Nanobody substitutions against an Asp23/Gls24 family protein

The target is an Asp23/Gls24 family envelope stress response protein from Nonomuraea jabiensis.

Target sequence: MAGLSGGLFGTVATYLPGRRLTGVSVNDRAVEIAIVATMERPLTETADEVRRAVTDLAGERRVNVRIDDIVEGP

Starting nanobody, numbered sequentially along the chain: QVQLVESGGGVVQTGDSLMLSCTVSGHVSSDSLMGWFRQTPRKQREFVAAISYDESLTIYGNSVKGRFTVSRDNAKNMVYLRMNSLKPEDTAVYFCAVRLDRNLYRIRAEQVDYWGQGTQVTVSS

Structure prediction before any mutation:
């Protein structure tokens, strides 16, 4: 569910099922998606997958990924 | 090859901010990660932060997230570390680092291809 007062975080989360989203920030040029990554994939592949998943949501903005923690997988 | 020179270190007070710079000479490809480690006496180098060449990926160590920001200016061949809300625990020699292959599962000192000579940051109580 999203509305005018709905959280940007919640909206982004619907595009990233199964990811550990820890933050979202937006300015005119970029969306920054903060996540916890796992060691099961290279970090750049994880970042690329997140970027591709939210590209349509970002519109003309770049999508940048911030990794705040890396945990052993499942 | 690649040469890295850090600057901007010094003595500051708890709560202050400081920005470190790293000048990069030589070829660094778009596949590289650049960033910062730090070391206190008798301890292994600790990962601080890293950034991809195109700036689309940043990675932070848990002890500094929320306080430190890594950035780069490719036109000037510079990498920066802005350190806010400094604590005495941040006292260390800070090293600029380059990893030429971005295909990493974790960030460890053993994976670094080039190191700078380091710059001292001292945070007084």
């Amino acid at each position: 569910m999203a509305g005018l007062s709905g959280g940007l975080f919640g909206t982004v989360a619907t595009y990233l099922p199964g990811r550990r989203l820890t933050g979202v920030s937006v300015n005119d040029r970029a969306v920054e998606i903060a996540i916890v990554a796992t060691m099961e994939r290279p970090l750049t592949e994880t970042a690329d997958e997140v970027r591709r998943a939210v590209t349509d949501l970002a519109g003309e903005r770049r999508v940048n990924v911030r990794i705040d923690d890396i945990v052993e997988g499942p | 090859q690649v040469q890295l020179v850090e600057s901007g270190g010094g003595v500051v007070q708890t709560g202050d901010s400081l920005m470190l710079s790293c000048t990069v000479s030589g070829h660094v490809s778009s596949d590289s990660l650049m960033g910062w480690f730090r070391q206190t006496p008798r301890k292994q180098r600790e990962f601080v932060a890293a950034i991809s060449y195109d700036e689309s990926l940043t990675i932070y160590g848990n002890s500094v997230k929320g306080r430190f920001t890594v950035s780069r200016d490719n036109a000037k061949n510079m990498v920066y570390l802005r350190m806010n809300s400094l604590k005495p625990e941040d006292t260390a020699v800070y090293f600029c680092a380059v990893r030429l292959d971005r295909n990493l599962y974790r960030i460890r000192a053993e994976q670094v291809d080039y190191w700078g000579q380091g710059t001292q940051v001292t945070v007084s109580s």

All structures here are predicted, and the binding outcomes are computed from them rather than measured.

The first candidate makes S56->E and L57->Y in the binder's CDR2 and L104->Y in CDR3. Its predicted affinity falls far below that of the current lead, the starting design. In the lead, S56 and L104 form backbone hydrogen bonds with target V65 and L43, respectively, and L57 nestles among target T44, A47, V65 and I67. Tyrosine may be too bulky there, but no reliable pose emerges to check this.

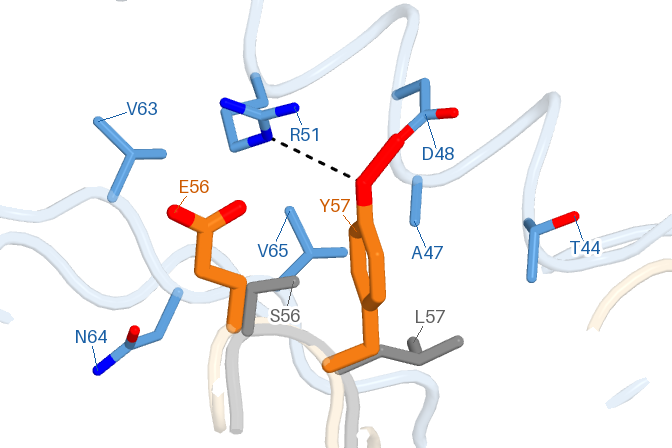
L57->Y and S56->E near target T44, A47, R51 and V65, with old side chains gray, new ones orange and target residues blue. In every panel, a dashed line is a polar contact in that particular model; only those that persist from model to model count as bonds in the text.

With L57->I, R102->I and L104->R in place, the binder is predicted to underperform the current lead badly. Isoleucine changes the branching at 57 and removes CDR3 R102, which touches and hydrogen-bonds to target T44, while arginine brings charge near the target's hydrophobic L43. The pose is again uncertain, leaving the cause open.

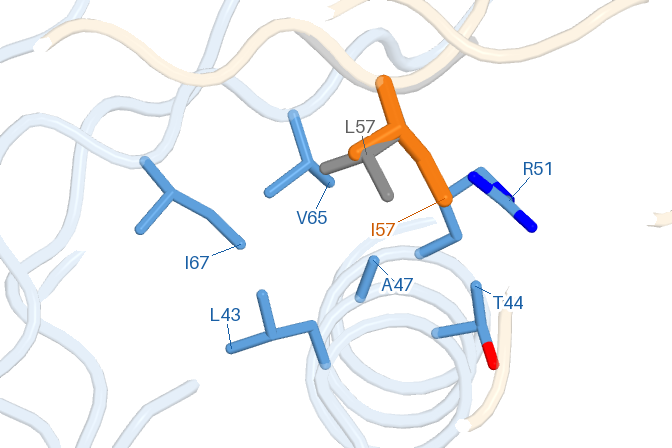
L57->I beside target T44, A47, V65 and I67.

Adding S56->V, L104->G and, also in CDR3, Y105->R is expected to weaken binding. V56 gains contact with target R51, and G104 keeps the backbone bond to L43. Where Y105 lies along target E40, R41 and P42, arginine hydrogen-bonds to the M39 and E40 backbone. Binder N103 loses touch with P42, and glycine's flexibility may loosen the loop.

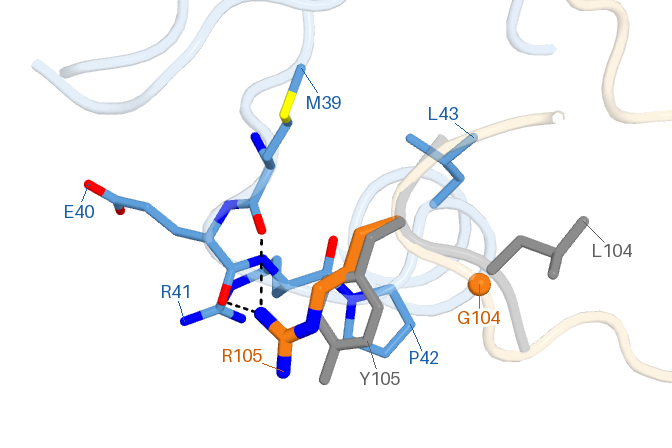
Y105->R and L104->G along target M39 to L43.

The modelled affinity conferred by S56->E, R102->K and Y105->F roughly equals that of the current lead, which stays. E56 forms a salt bridge with target R51, while K102 still touches target T44 but loses the hydrogen bond. F105 keeps tyrosine's contacts, suggesting that the hydroxyl is dispensable.

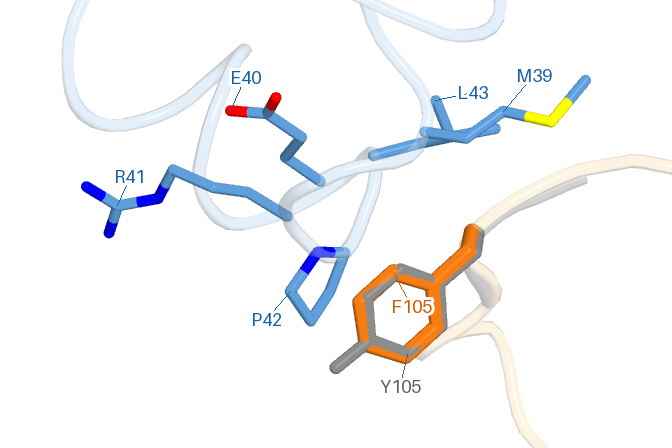
Y105->F along target E40, R41 and P42.

With T58->V and I59->S in CDR2, plus L104->G, the binder is predicted to fall far short of the current lead. There, T58 pairs its backbone with target V65 and I67, and I59 rests against I67. Serine gives up hydrophobic surface, which may matter, though the candidate's placement is too uncertain to tell.

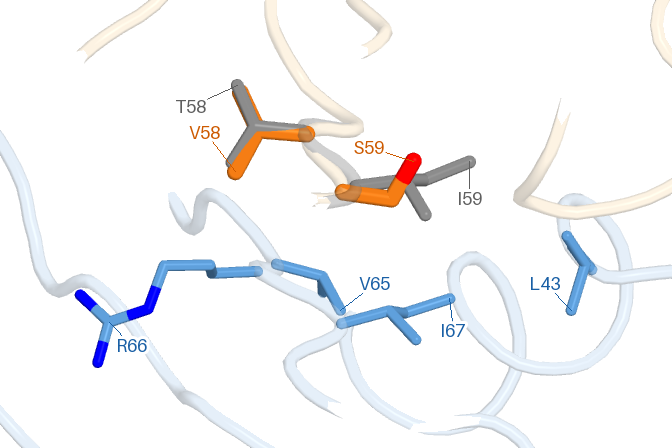
T58->V and I59->S, overlaid on the earlier pose, near target L43, V65, R66 and I67.

Introducing S56->T, R102->Q and L104->F should, by prediction, make binding weaker. T56 touches and hydrogen-bonds to target R51, and F104 keeps only the backbone bond to target L43. Q102 lets go of target T44, a loss that may outweigh the gain at 56.

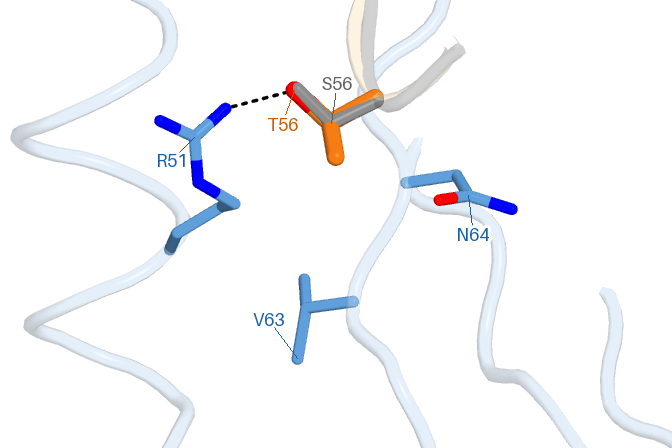
S56->T near target R51, V63 and N64.

The affinity computed for L57->S and R102->T trails the current lead's by a wide margin. No dependable pose is found. Small, polar serine would leave the target patch around A47, V65 and I67 poorly covered, and threonine lacks arginine's reach toward T44. Either could contribute.

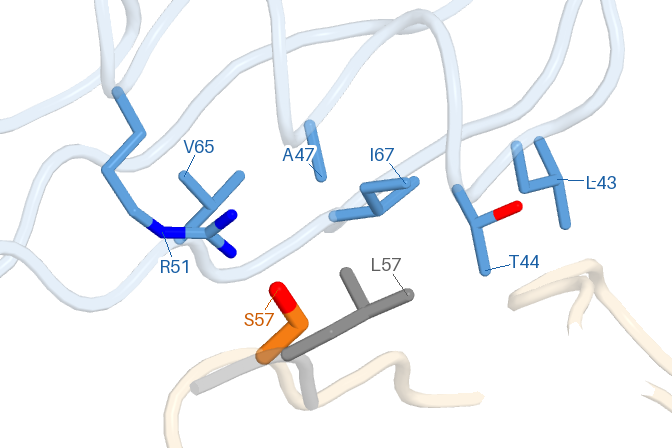
L57->S, overlaid on the earlier pose, among target T44, A47, V65 and I67.

With S56->T, Y105->R and the CDR3 substitution I107->P, the binder is predicted to outbind the current lead, and replaces it. T56 again hydrogen-bonds to target R51, and R105 to the target backbone at M39 and E40. Position 107 shifts from target L43 to I70, while binder I59 picks up L43. Binder R102 nears the like-charged R51 without cancelling the gain. T56 and R105 each appeared in weaker candidates, so context seems to matter, and proline may help by stiffening the loop.

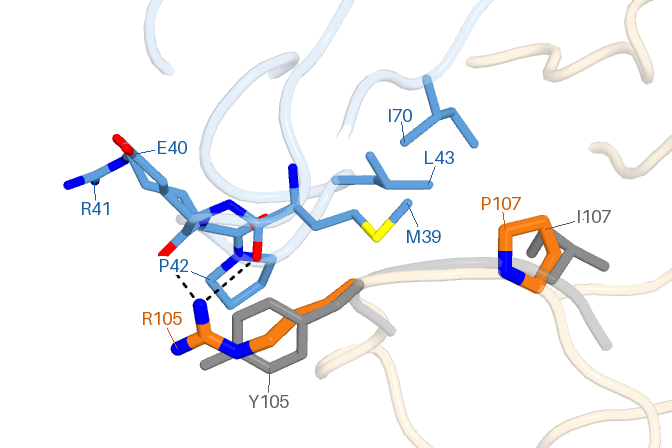
Y105->R and I107->P near target M39 to L43 and I70.

Adding S30->D in CDR1, Y53->W in CDR2 and R106->Y in CDR3 is expected to tighten binding, and this candidate becomes the current lead. Positions 30 and 53 make no lasting target contact before or after. Position 106 trades a salt bridge with target E72 for an aromatic ring against M39 and I70, and binder R105 now also leans on M39. Covering those hydrophobic side chains plausibly helps, though no substitution is tested alone.

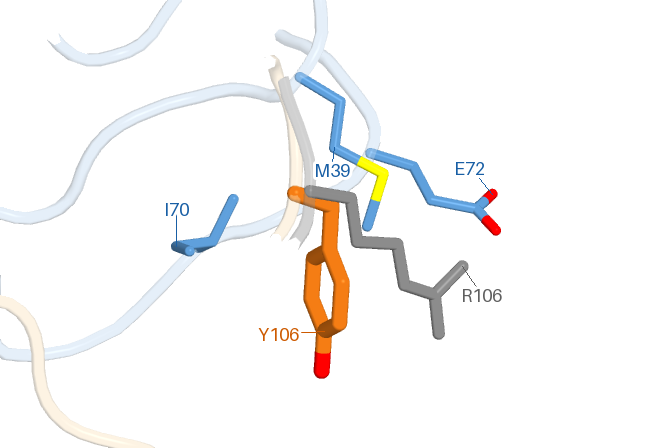
R106->Y near target M39, I70 and E72.

The predicted affinity conferred by S32->D in CDR1 and L100->N in CDR3 exceeds that of the current lead, so both are carried forward. Neither position steadily touches the target, before or after. Elsewhere, binder T56 adds a hydrogen bond involving the backbone with target R51, and binder D101 takes over from R102 against target T44. The effect is presumably indirect, through loop shape.

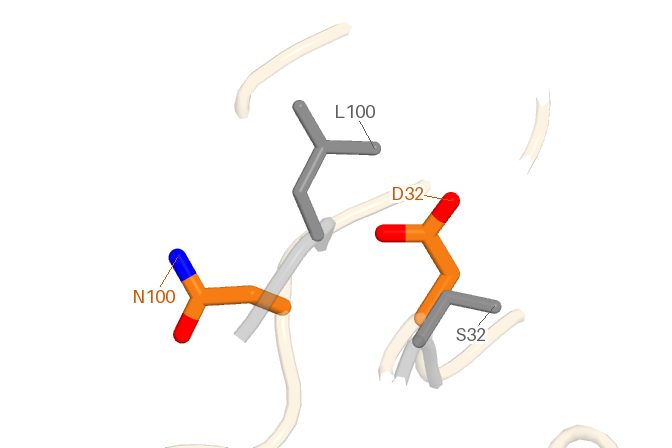
S32->D and L100->N, with no target residue close enough to draw.

With T56->M, T58->E and R105->L in place, the binder is predicted to lag far behind the current lead. M56 still touches target R51 but lacks threonine's hydrogen-bonding hydroxyl. E58 keeps the backbone pairing yet brings negative charge close to target E32. L105 cannot reproduce arginine's bonds to the target backbone and only grazes L43, and binder D101 leaves T44. Each substitution offers a plausible cost.

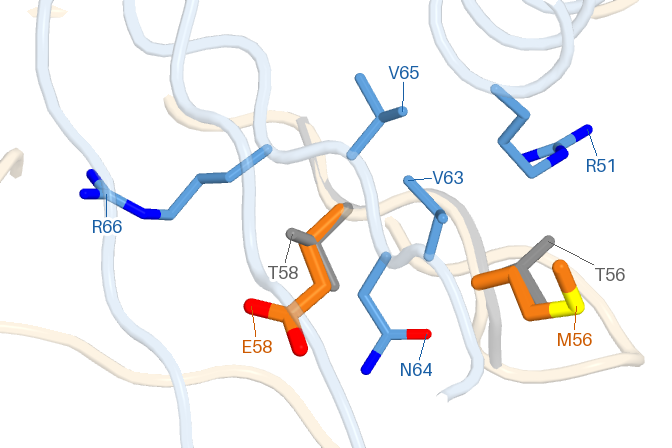
T56->M and T58->E near target R51 and V63 to R66.

Making L57->V and Y106->R should leave modelled binding much weaker. The shorter valine retains target A47 but loses T44, V65 and I67. R106 regains the E72 salt bridge and gives up target I70. Binder T56 loses its bonds to R51, and N62 its contact with target D69. Binder R102 returns to T44 and pairs with target D48, but charge pairs apparently cannot make up for these losses.

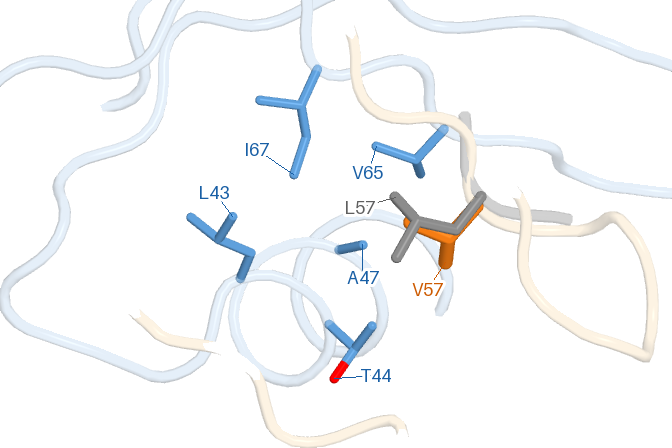
L57->V beside target T44, A47, V65 and I67.

The computed affinity with R105->Y, Y106->R and P107->I, all starting residues, is far below that of the current lead. The hydrogen bonds from 105 to target M39 and E40 disappear, and both 106 and 107 leave target I70. I107 returns to target L43, while binder I59 and L104 lose their snug fit against it. This supports the value of the lead's three residues as a group.

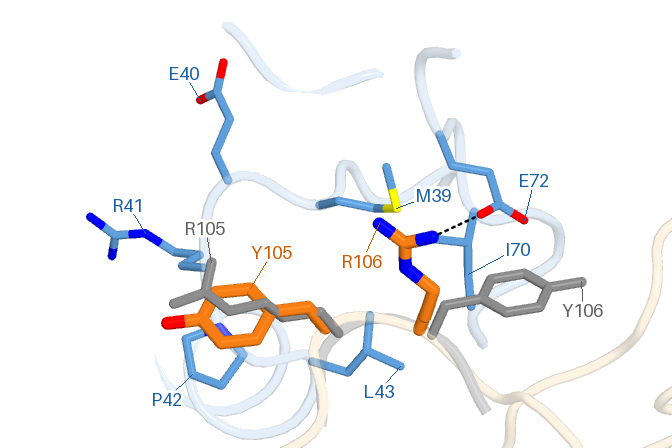
R105->Y and Y106->R near target M39 to L43, I70 and E72.

With M34->T in CDR1 and L57->V, the binder is expected to underperform the current lead. Position 34 has no stable target contact with either residue. V57 again reaches only target A47, and neighboring T56 loses its backbone-mediated bond to target R51. The repeated pattern suggests that valine is too short here.

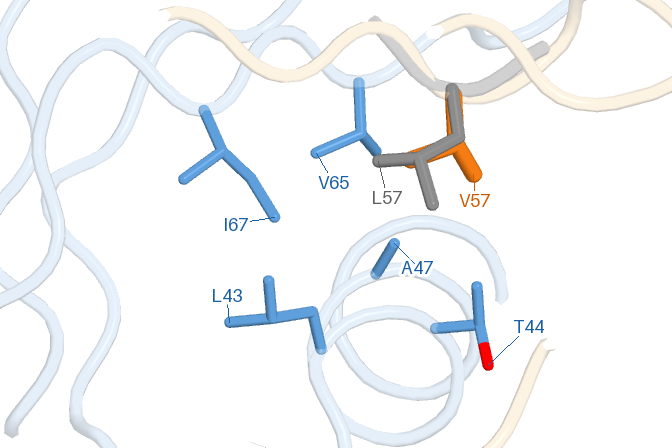
L57->V near target L43, T44, A47, V65 and I67.

Adding D101->Q and P107->Q is predicted to weaken binding sharply. Q101 comes away from target T44, and Q107 merely brushes target I70, where proline sits closely. Binder Y106 also loses I70, and N62 loses D69. Flexible, polar glutamine may fail to hold the loop against this hydrophobic spot.

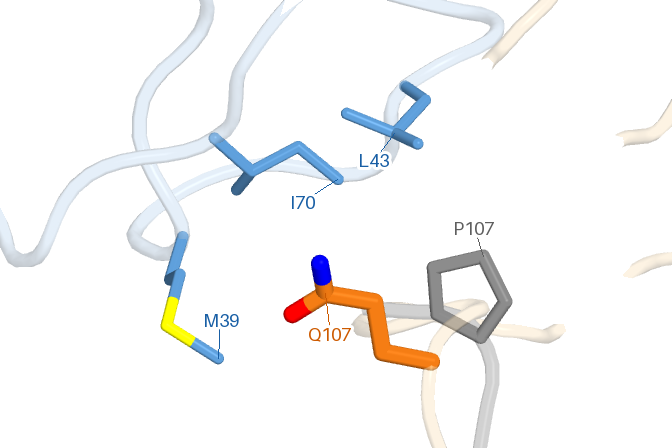
P107->Q near target M39, L43 and I70.

The modelled affinity conferred by N103->V and Y106->F falls well short of the current lead's, a large drop. V103 contacts target P42 more fully than asparagine does, and F106 keeps M39 and I70. Elsewhere, binder R102 replaces D101 at T44 and pairs with target D48, P107 replaces L104's close fit against L43, and T56 loses a bond to R51. The loop seems to rearrange, but the contacts do not explain so large a drop.

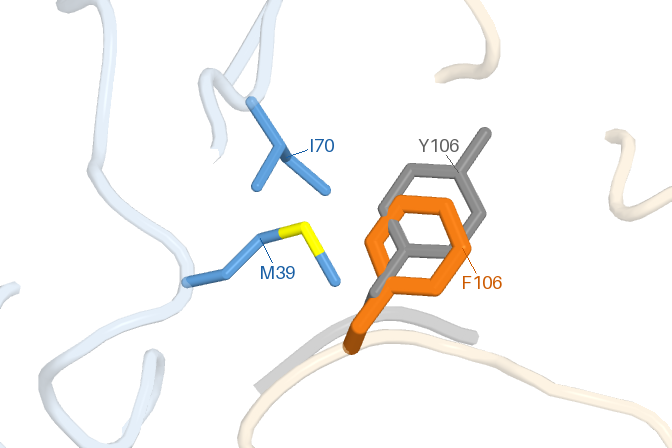
Y106->F against target M39 and I70.

With T58->A, L104->I and P107->M in place, the binder is predicted to trail the current lead by far. The backbone bonds at 58 and 104 survive, but I104 no longer nestles against target L43, and M107 only skims L43 and I70. Binder I59, N62 and D101 also lose contacts. Backbone pairing alone appears insufficient when the surrounding side chains fit loosely.

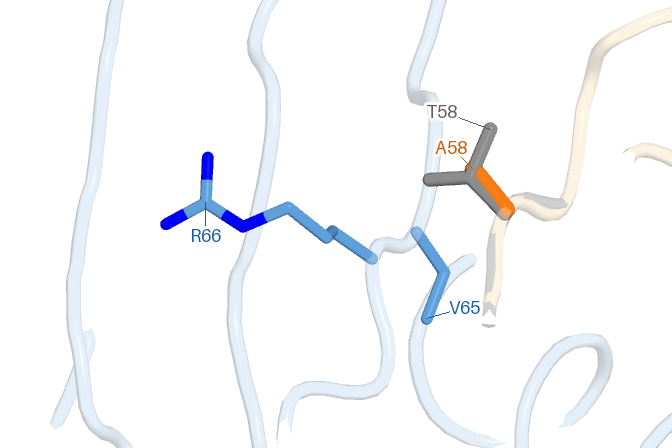
T58->A beside target V65 and R66.

The best design overall carries S30->D, S32->D, Y53->W, S56->T, L100->N, Y105->R, R106->Y and I107->P. It is predicted to bind far better than the starting nanobody, with a confidently modelled interface.

Final sequence: QVQLVESGGGVVQTGDSLMLSCTVSGHVSDDDLMGWFRQTPRKQREFVAAISWDETLTIYGNSVKGRFTVSRDNAKNMVYLRMNSLKPEDTAVYFCAVRNDRNLRYPRAEQVDYWGQGTQVTVSS

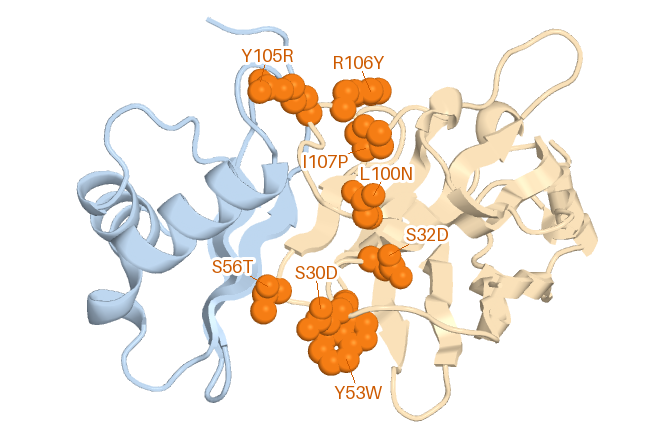
The final complex, with the target pale blue, the binder pale orange and side chains that differ from the start as orange spheres.

The predictions favor a binder that pairs its backbone, at T56, T58 and Y60, with the target strand at V65 and I67. Around this pairing they favor threonine at 56 to hydrogen-bond with target R51, leucine at 57 to fill the patch of T44, A47, V65 and I67, and hydrophobic I59 against L43 and I67. Framework Y60, N62 and K65 add contacts with target R66, D69 and D68, respectively.

In CDR3, they favor D101 against target T44, leucine at 104 against L43, arginine at 105 for the M39 and E40 backbone, tyrosine at 106 over M39 and I70, and proline at 107 against I70. Binder D32 and N100 seem to help as a pair from outside the interface. Although substitutions are always tested in groups, the predictions argue against replacing L57 or L104, putting an acid at 58 near target E32, exchanging P107 for a flexible residue, and giving up hydrophobic contact for salt bridges.